A tryptophan on one of the target's helices sets its broad indole ring in a site that also offers a phenylalanine, several arginines and some polar loops. The target is a 4'-phosphopantetheinyl transferase family protein from Nocardia salmonicida, and the binder is a 92-residue minibinder.

Target sequence: MRVTVAQRRAADGEASSAVRRILRRHADFHGITDRDEVLNQPSGAPYCTLSEAHISLSHDEDWVAAATSTAPVGVDIQHAINVSPRFIRRLGCISTTEAAASWCVREAIAKVRGKGLSDAPWRYDLNINQPHGQFQEVFWLCVPLRNTTFLAAASTRPCVLVLQEVPDDDIRSADTHIPGPDHQRSPRPCRLDPL

Starting binder: MSDDDDLDVGPDMVQVAPDRYLFQLPDGRNAYVIVDGDRVRVFRISKDTANAAIMHDRLTNPHERGEPITEPDAETQALVDRLVAAVRAARR

Structure prediction before any mutation:
């Protein structure tokens, strides 16, 4: 699976527009083309109109993320702020930060499973003491971003995560010309340890 | 029920605050339910609003971001009735 994350600028307008723009800049990945439209199912789950790729989109505050895969995929961004003490305990956590990370992973897994709240993600038997793991058929990872924010990604396939952070300048430059590989802020690839 | 313990309202429902509950509608949308004594109010809310209500017990009035369900269909009414029965049984 491939995950792209960026900080949104005011010039992008709505976060959904920024996420779609990021996804289209990776149009050669999994058969997504510039002519694909991204629509939402009634559940709110995004899909491509022309491609068979699985996609997931998320945003929180200034952060936006898009994930694509040949298998079911989920992505979630979660800011660690104002998490209630009741919810921290409900997740079996001891801090706001831990609870936000745990919920981020649970949301990403729930997106893979496609059942929303009926899957009761707060009841998943999940331990986030490591940055990656597996819940039933779902492989997941969690990466801290700047400003006490977390990015979680999940898929039914064990795979090496290629995390790309797109700089603000590259988002603006994509409207004027195609940036080269050195304009993609490609952090070191994260590898899911399947064992 | 204590404020520290989750009321068991069923496998597909969650208490998010005192008198405040969430479940998923048959079509995958989210319902926010207020049970205040004999008064029961049901609202359709977005996923973002539902996540905020789950995470932030201080999110005041998430139902103001939603739409009231005044004439629920049979499946929705059955879910509401099950929730209300569980809530009232737990308060005995």
């Amino acid at each position: 699976m491939r995950v792209t994350v960026a900080q949104r600028r005011a010039a992008d307008g709505e976060a959904s527009s920024a996420v779609r723009r990021i996804l289209r800049r990776h149009a050669d990945f999994h058969g997504i083309t510039d002519r694909d439209e991204v629509l939402n199912q009634p559940s709110g789950a995004p899909y491509c109109t022309l491609s068979e790729a699985h996609i997931s989109l998320s945003h929180d505050e200034d952060w936006v993320a898009a994930a694509t895969s040949t298998a079911p995929v989920g992505v979630d961004i979660q800011h660690a702020i104002n998490v209630s003490p009741r919810f921290i305990r409900r997740l079996g956590c001891i801090s706001t930060t831990e609870a936000a990370a745990s919920w981020c992973v649970r949301e990403a897994i729930a997106k893979v499973r496609g059942k929303g709240l009926s899957d009761a993600p707060w009841r998943y038997d999940l331990n986030i003491n490591q940055p990656h793991g597996q819940f039933q058929e779902v492989f997941w990872l969690c990466v801290p971003l700047r400003n006490t924010t977390f990015l979680a990604a999940a898929s039914t396939r064990p795979c090496v995560l290629v995390l790309q952070e797109v700089p603000d300048d590259d988002i603006r430059s994509a409207d004027t010309h195609i940036p080269g590989p050195d304009h993609q802020r490609s952090p070191r690839p994260c590898r899911l340890d399947p064992l | 029920m204590s404020d520290d313990d989750d009321l068991d309202v069923g496998p597909d429902m969650v208490q998010v605050a005192p008198d405040r509950y969430l479940f998923q509608l048959p079509d995958g949308r989210n319902a926010y339910v207020i049970v205040d004594g004999d008064r029961v109010r049901v609202f359709r809310i977005s996923k973002d609003t539902a996540n905020a209500a789950i995470m932030h017990d201080r999110l005041t009035n998430p139902h103001e971001r939603g739409e009231p369900i005044t004439e629920p269909d049979a499946e929705t009414q059955a879910l509401v009735d099950r929730l209300v029965a569980a809530v009232r049984a737990a308060r005995r």

Every structure here is a model, and each rise or fall in binding is a computed prediction that no experiment has confirmed.

The tryptophan is the target's W103. At the start, the binder's first helix lays I54 and M55 against it and F87, while acidic residues near the binder's N-terminus pair with target R86, R89 and R90. Each design is made from, and compared with, the working design, meaning the best so far. Edited positions always belong to the binder.

The first design combines N30L and M55L. N30 only grazes target L117, whereas M55 rests against Q78, V83, F87 and W103 and shares a backbone hydrogen bond with S84. Predicted affinity is far lower, and no reliable pose emerges. Branched leucine may fit poorly where flexible methionine reaches, though either edit could be responsible.

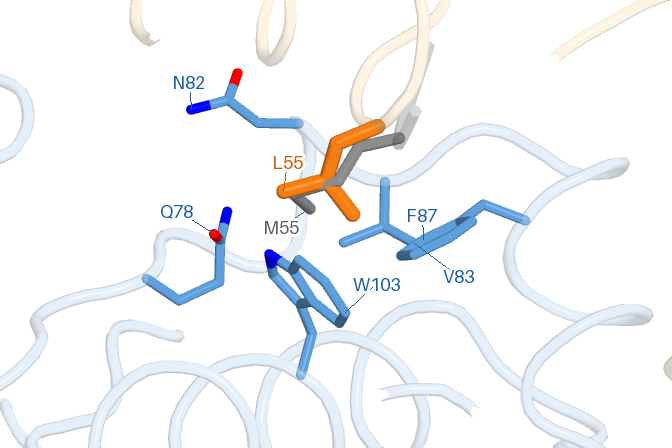
M55L beside target Q78, V83, F87 and W103, with the old side chain gray, the new one orange and target residues blue. Each close-up shows one of several predicted models, with close polar atoms joined by dashes; the description keeps to bonds found in a majority of the models.

D12L and P18R alter loop residues that brush target S118 and R86, respectively. This design scores far below the working design, and its placement is uncertain. Such light contacts do not explain so large a drop, although an arginine near R86 could be repelled.

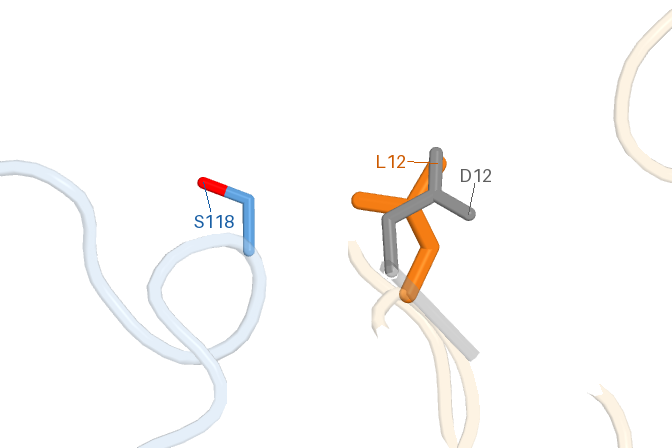
D12L with target S118.

I54F changes a helix residue that lies against target F87 and W103. The edit is predicted to be harmless but brings no gain, so it is not kept. Phenylalanine retains both partners and reaches R90 and W122, while binder D3 gains a salt bridge to R89. There seems to be room for a ring here, without any reward for filling it.

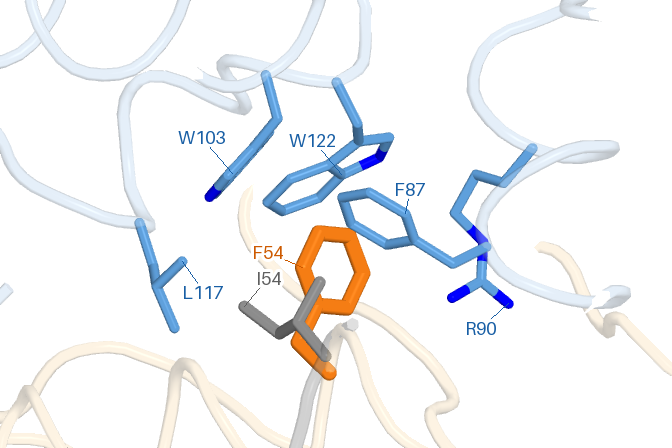
I54F among target F87, R90, W103, L117 and W122.

D3E lengthens an acidic residue that has only a glancing contact with target R86. Predicted affinity is essentially unchanged, and D3 stays. Glutamate remains just as peripheral and carries the same charge.

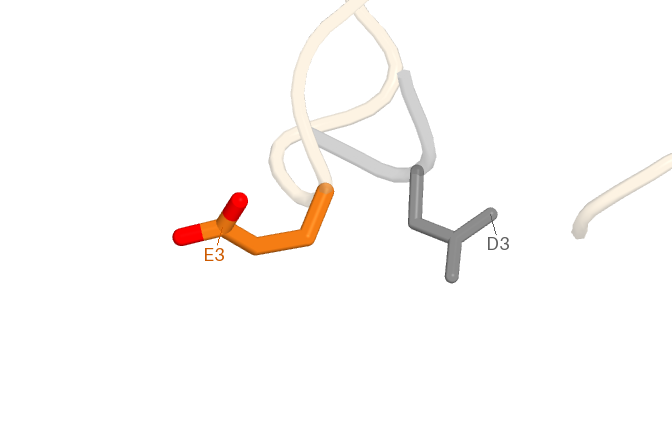
D3E, with no target residue close enough to draw.

Next come Q24M and M55F. Q24 lies against target G116 and hydrogen bonds to S118, and M55 occupies its niche beside F87 and W103. Together they are predicted to be very harmful, leaving no trustworthy pose. Methionine lacks glutamine's hydrogen-bonding amide, and a rigid ring may crowd the niche. Both replacements of M55 accompany large losses, but neither is tested alone.

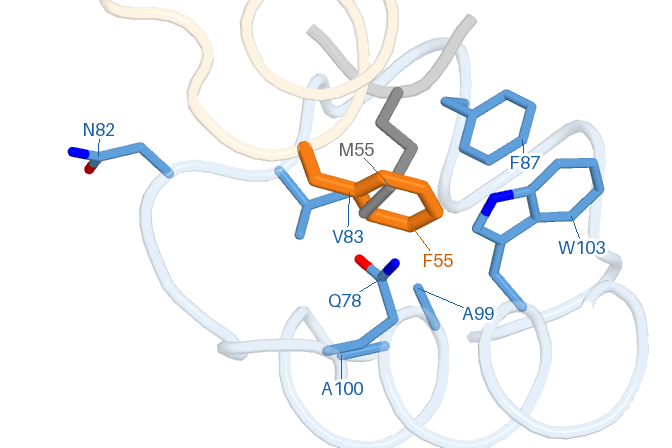
M55F among target Q78, V83, F87, A100 and W103.

V16E and A17E put acids on the first strand, at positions that just skim target R86. The design scores below the working design and cannot be placed with confidence. A nearby arginine evidently does not guarantee that added acids help, and the contacts leave the cause open.

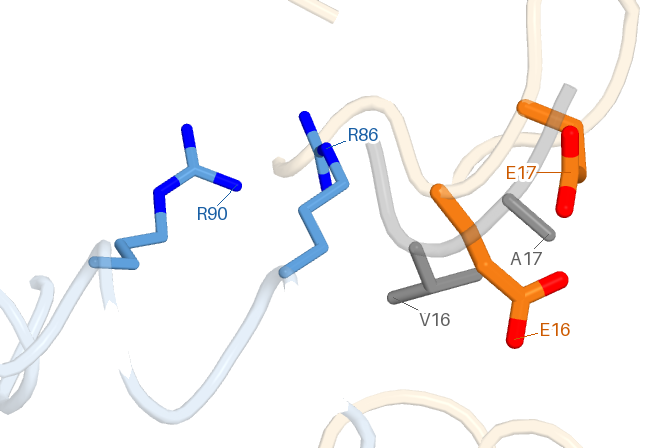
V16E and A17E with target R86 and R90.

V14M edits a first-strand residue that leans on target W122. Predicted affinity is higher, and this becomes the working design. Methionine keeps W122 and also packs against R90. Its extra length probably lets it bridge the indole and the arginine, whose hydrocarbon stem offers a useful packing surface.

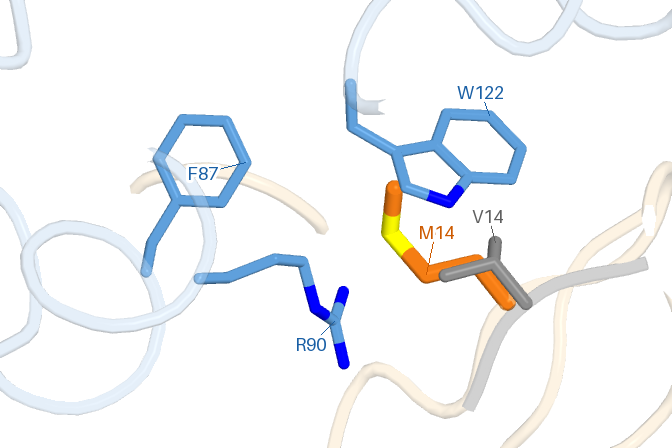
V14M with target F87, R90 and W122.

D4L replaces an aspartate that packs against target R89 and forms a salt bridge with it. The design scores level with the working design and is set aside. Leucine makes no lasting contact, and binder Q24 loses a hydrogen bond to S118. The salt bridge appears dispensable, as exposed ion pairs often are when water competes for them.

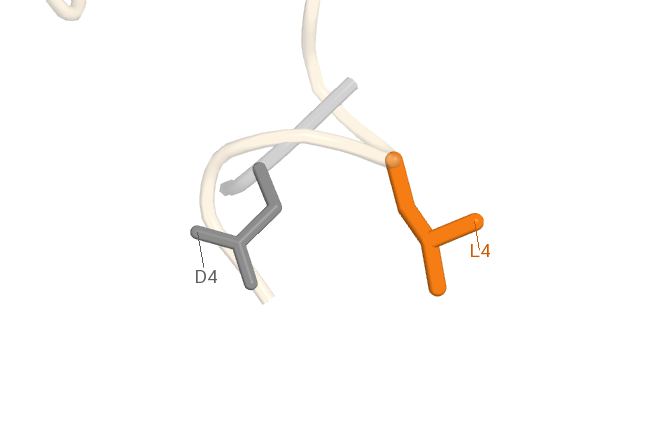
D4L, with the old binder laid onto the new pose and no target residue close enough to draw.

P11M is paired with I54L. The backbone of P11 hydrogen bonds to target R123, and I54 sits against F87 and W103. Predicted affinity is much lower, with no dependable pose. Removing proline may loosen the loop, or leucine may fit poorly despite the earlier tolerance of phenylalanine. This design cannot separate the two.

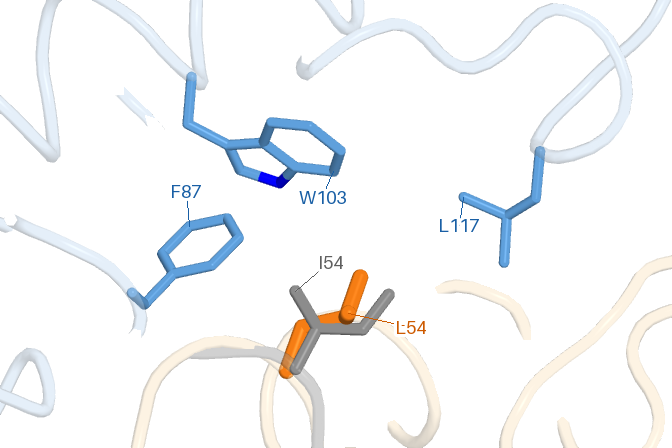
I54L with target F87, W103 and L117.

M14V undoes the edit that reaches target R90, while H56Q replaces a histidine that packs on N82 and hydrogen bonds to its backbone. The pair is predicted to be harmful. Valine touches only W122, and glutamine stays against N82 without the hydrogen bond. Elsewhere, binder Q24 loses its bonds to S118, and N51 switches from Q78 to E107. Since V14M helped alone, its reversal may be enough to explain the loss.

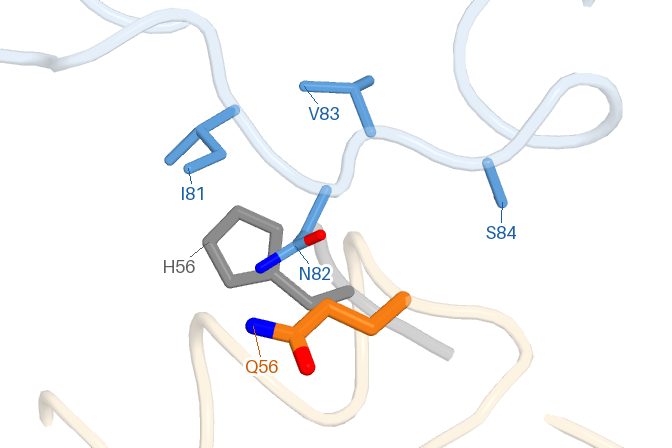
H56Q with target I81, N82, V83 and S84.

In the design with D12E and K47E, the old aspartate lightly touches target L117, S118 and W122, and the old lysine is at the edge of E107. Predicted affinity is lower. E12 keeps the same faint contacts and binder L22 settles against L117, but E47 now brings a negative charge close to E107. Repulsion is a plausible cause, though D12E may contribute.

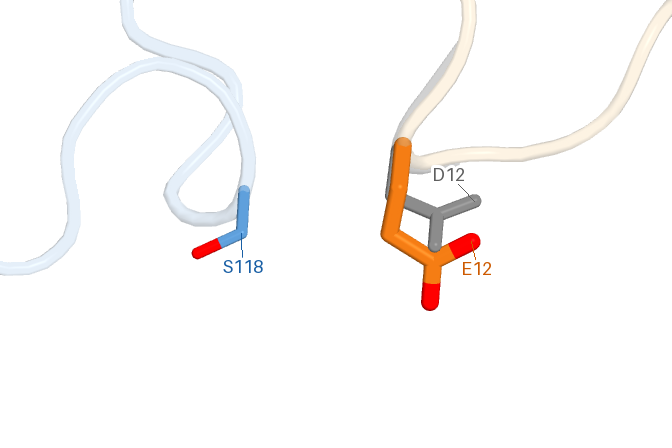
D12E with target S118.

R41E changes a strand residue with no lasting target contact, and D57G removes a loop side chain that rests on S84. The result scores above the working design and takes its place. E41 remains away from the interface and G57 scarcely reaches S84, but binder D5 gains a salt bridge to R89 and N30 packs on L117. Glycine may relax the loop, or the charge reversal may suit an arginine-rich target. The contacts do not single out either edit.

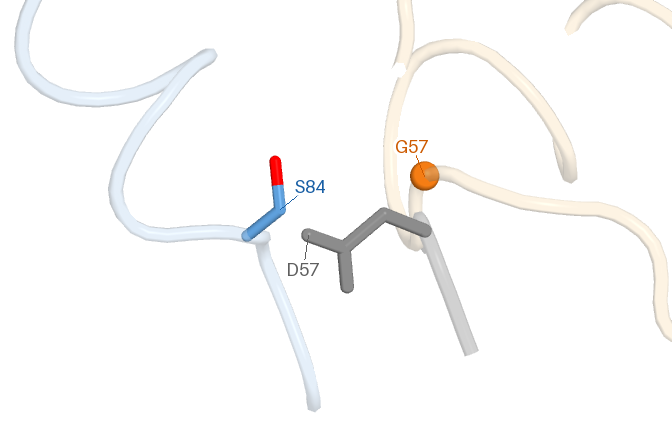
D57G with target S84.

P11V revisits the proline whose backbone bonds to target R123, this time alone. The edit is predicted to be harmful and is dropped. Valine loses steady contact, and neighbouring G10 loses its own backbone bond to R123. Binder D5 shifts from R89 to R90, and D12 meets A120. Proline's ring probably holds this loop in shape, which would also fit the loss seen with P11M.

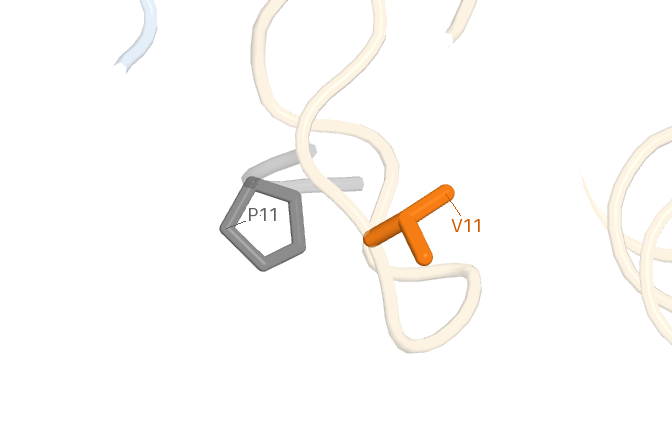
P11V, with the old binder laid onto the new pose and no target residue close enough to draw.

L22V and N30V fall on the second and third strands. L22 has no persistent target contact in the working design, while N30 lies against L117. Predicted affinity is higher, and both edits are carried forward. Each valine packs on L117, and binder G28 gains a backbone hydrogen bond with S43, although Q24 gives up its bonds to S118. Valine suits strands, and the pair likely makes a nonpolar seat for the target's leucine. The credit belongs to them jointly.

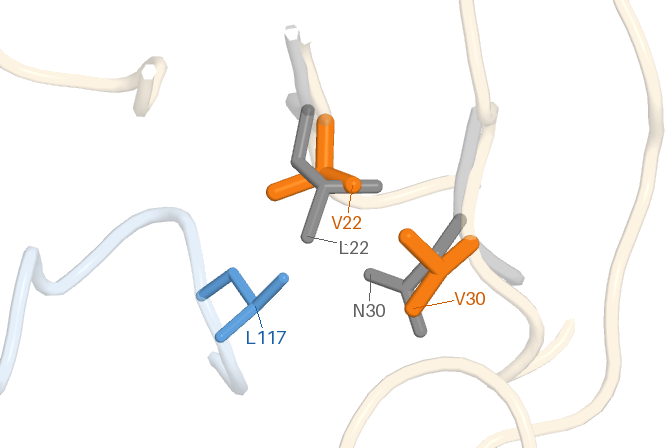
N30V and L22V with target L117.

L7V and L79K alter a loop and the second helix, at positions without regular target contact. Predicted affinity barely moves, so the working design stands. Neither new residue engages the target. Salt bridges from binder D5 to R89 and D6 to R90 disappear, as does the H56 hydrogen bond to N82, suggesting that these links are expendable.

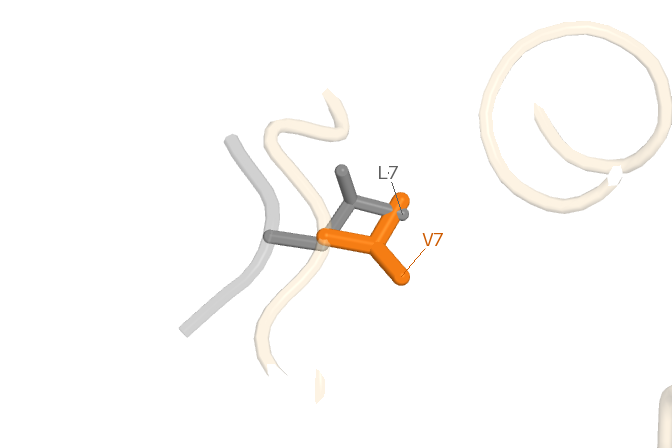
L7V, with no target residue close enough to draw.

N51V replaces a first-helix asparagine that now hydrogen bonds to target Q78 and W103. This design scores far below the working design. Valine merely brushes Q78, W103 and E107, and the binder also loses the contacts of D5 with R89, Q24 with G116 and G28 with S43. The amide probably anchors the helix among polar groups that valine cannot satisfy, and valine's poor fit to helices may add to the cost.

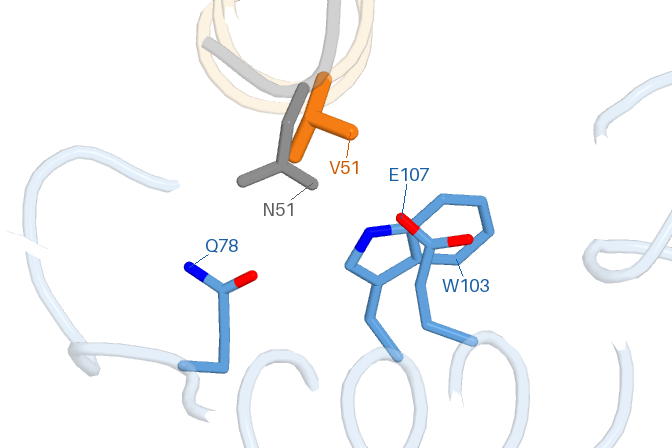
N51V with target Q78, W103 and E107.

V16L enlarges a strand residue on the fringe of target R86. It is predicted to be neutral and is not adopted. Leucine makes the same slight contact, so the added bulk seems to find nothing to pack against. Binder H56 again loses its bond to N82 without apparent cost.

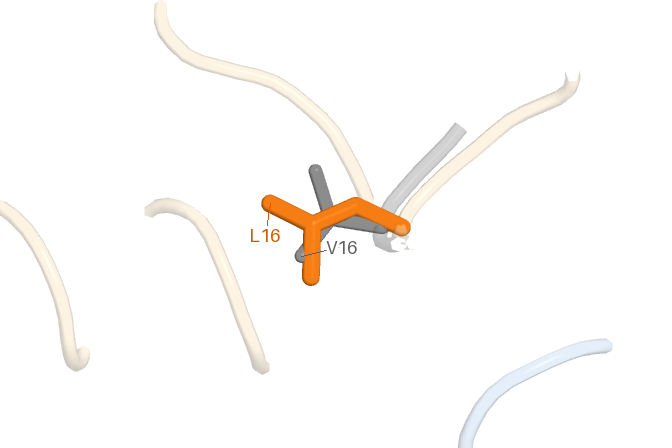
V16L, with no target residue close enough to draw.

P26K changes a loop proline that grazes target P42 and S43. Predicted affinity stays about the same, and the working design is retained. Lysine makes equally faint contact, and the binder's D5 salt bridge to R89 lapses. This proline appears to matter less than P11.

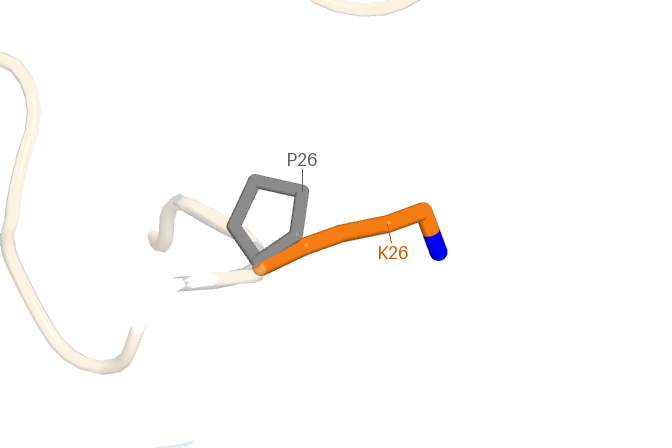
P26K, with no target residue close enough to draw.

The best design overall carries V14M, L22V, N30V, R41E and D57G. Its predicted affinity is far higher than that of the starting binder, and its interface is modelled with confidence.

Final binder: MSDDDDLDVGPDMMQVAPDRYVFQLPDGRVAYVIVDGDRVEVFRISKDTANAAIMHGRLTNPHERGEPITEPDAETQALVDRLVAAVRAARR

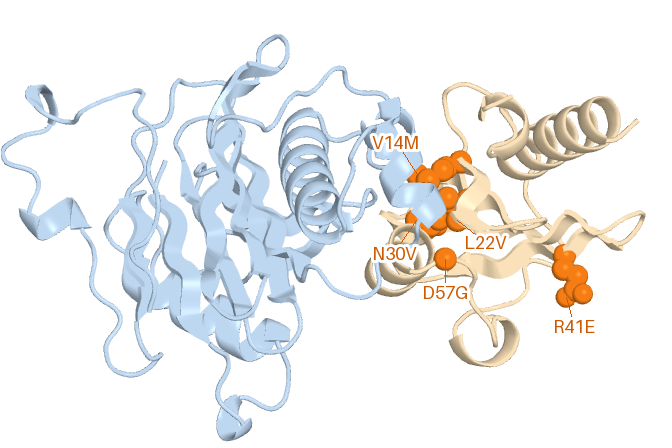
The whole final complex, with the target pale blue, the binder pale orange and the side chains that differ from the start as orange spheres.

For this target, the predictions favor a binder helix that combines nonpolar packing with a polar anchor. M55 fits among target Q78, V83, F87, A100 and W103, position 54 covers F87 and W103 with isoleucine or phenylalanine, and N51 hydrogen bonds to Q78 and W103. On the binder's strands, they favor a long, flexible methionine at 14 to span target R90 and W122, and valines at 22 and 30 around L117, with Q24 alongside. P11 appears to hold binder G10 toward target R123. E41 and G57 are favored as a pair, for reasons that remain unclear.

The binder's acidic N-terminus complements the target's arginines, but individual salt bridges to R89 and R90 can be lost with little predicted effect. The clearest things to avoid are valine in place of N51 or P11, since each lowers predicted affinity on its own. Replacing M55, placing an acid at 47 near target E107 and adding acids at 16 and 17 also look unfavorable, though that evidence comes only from paired edits.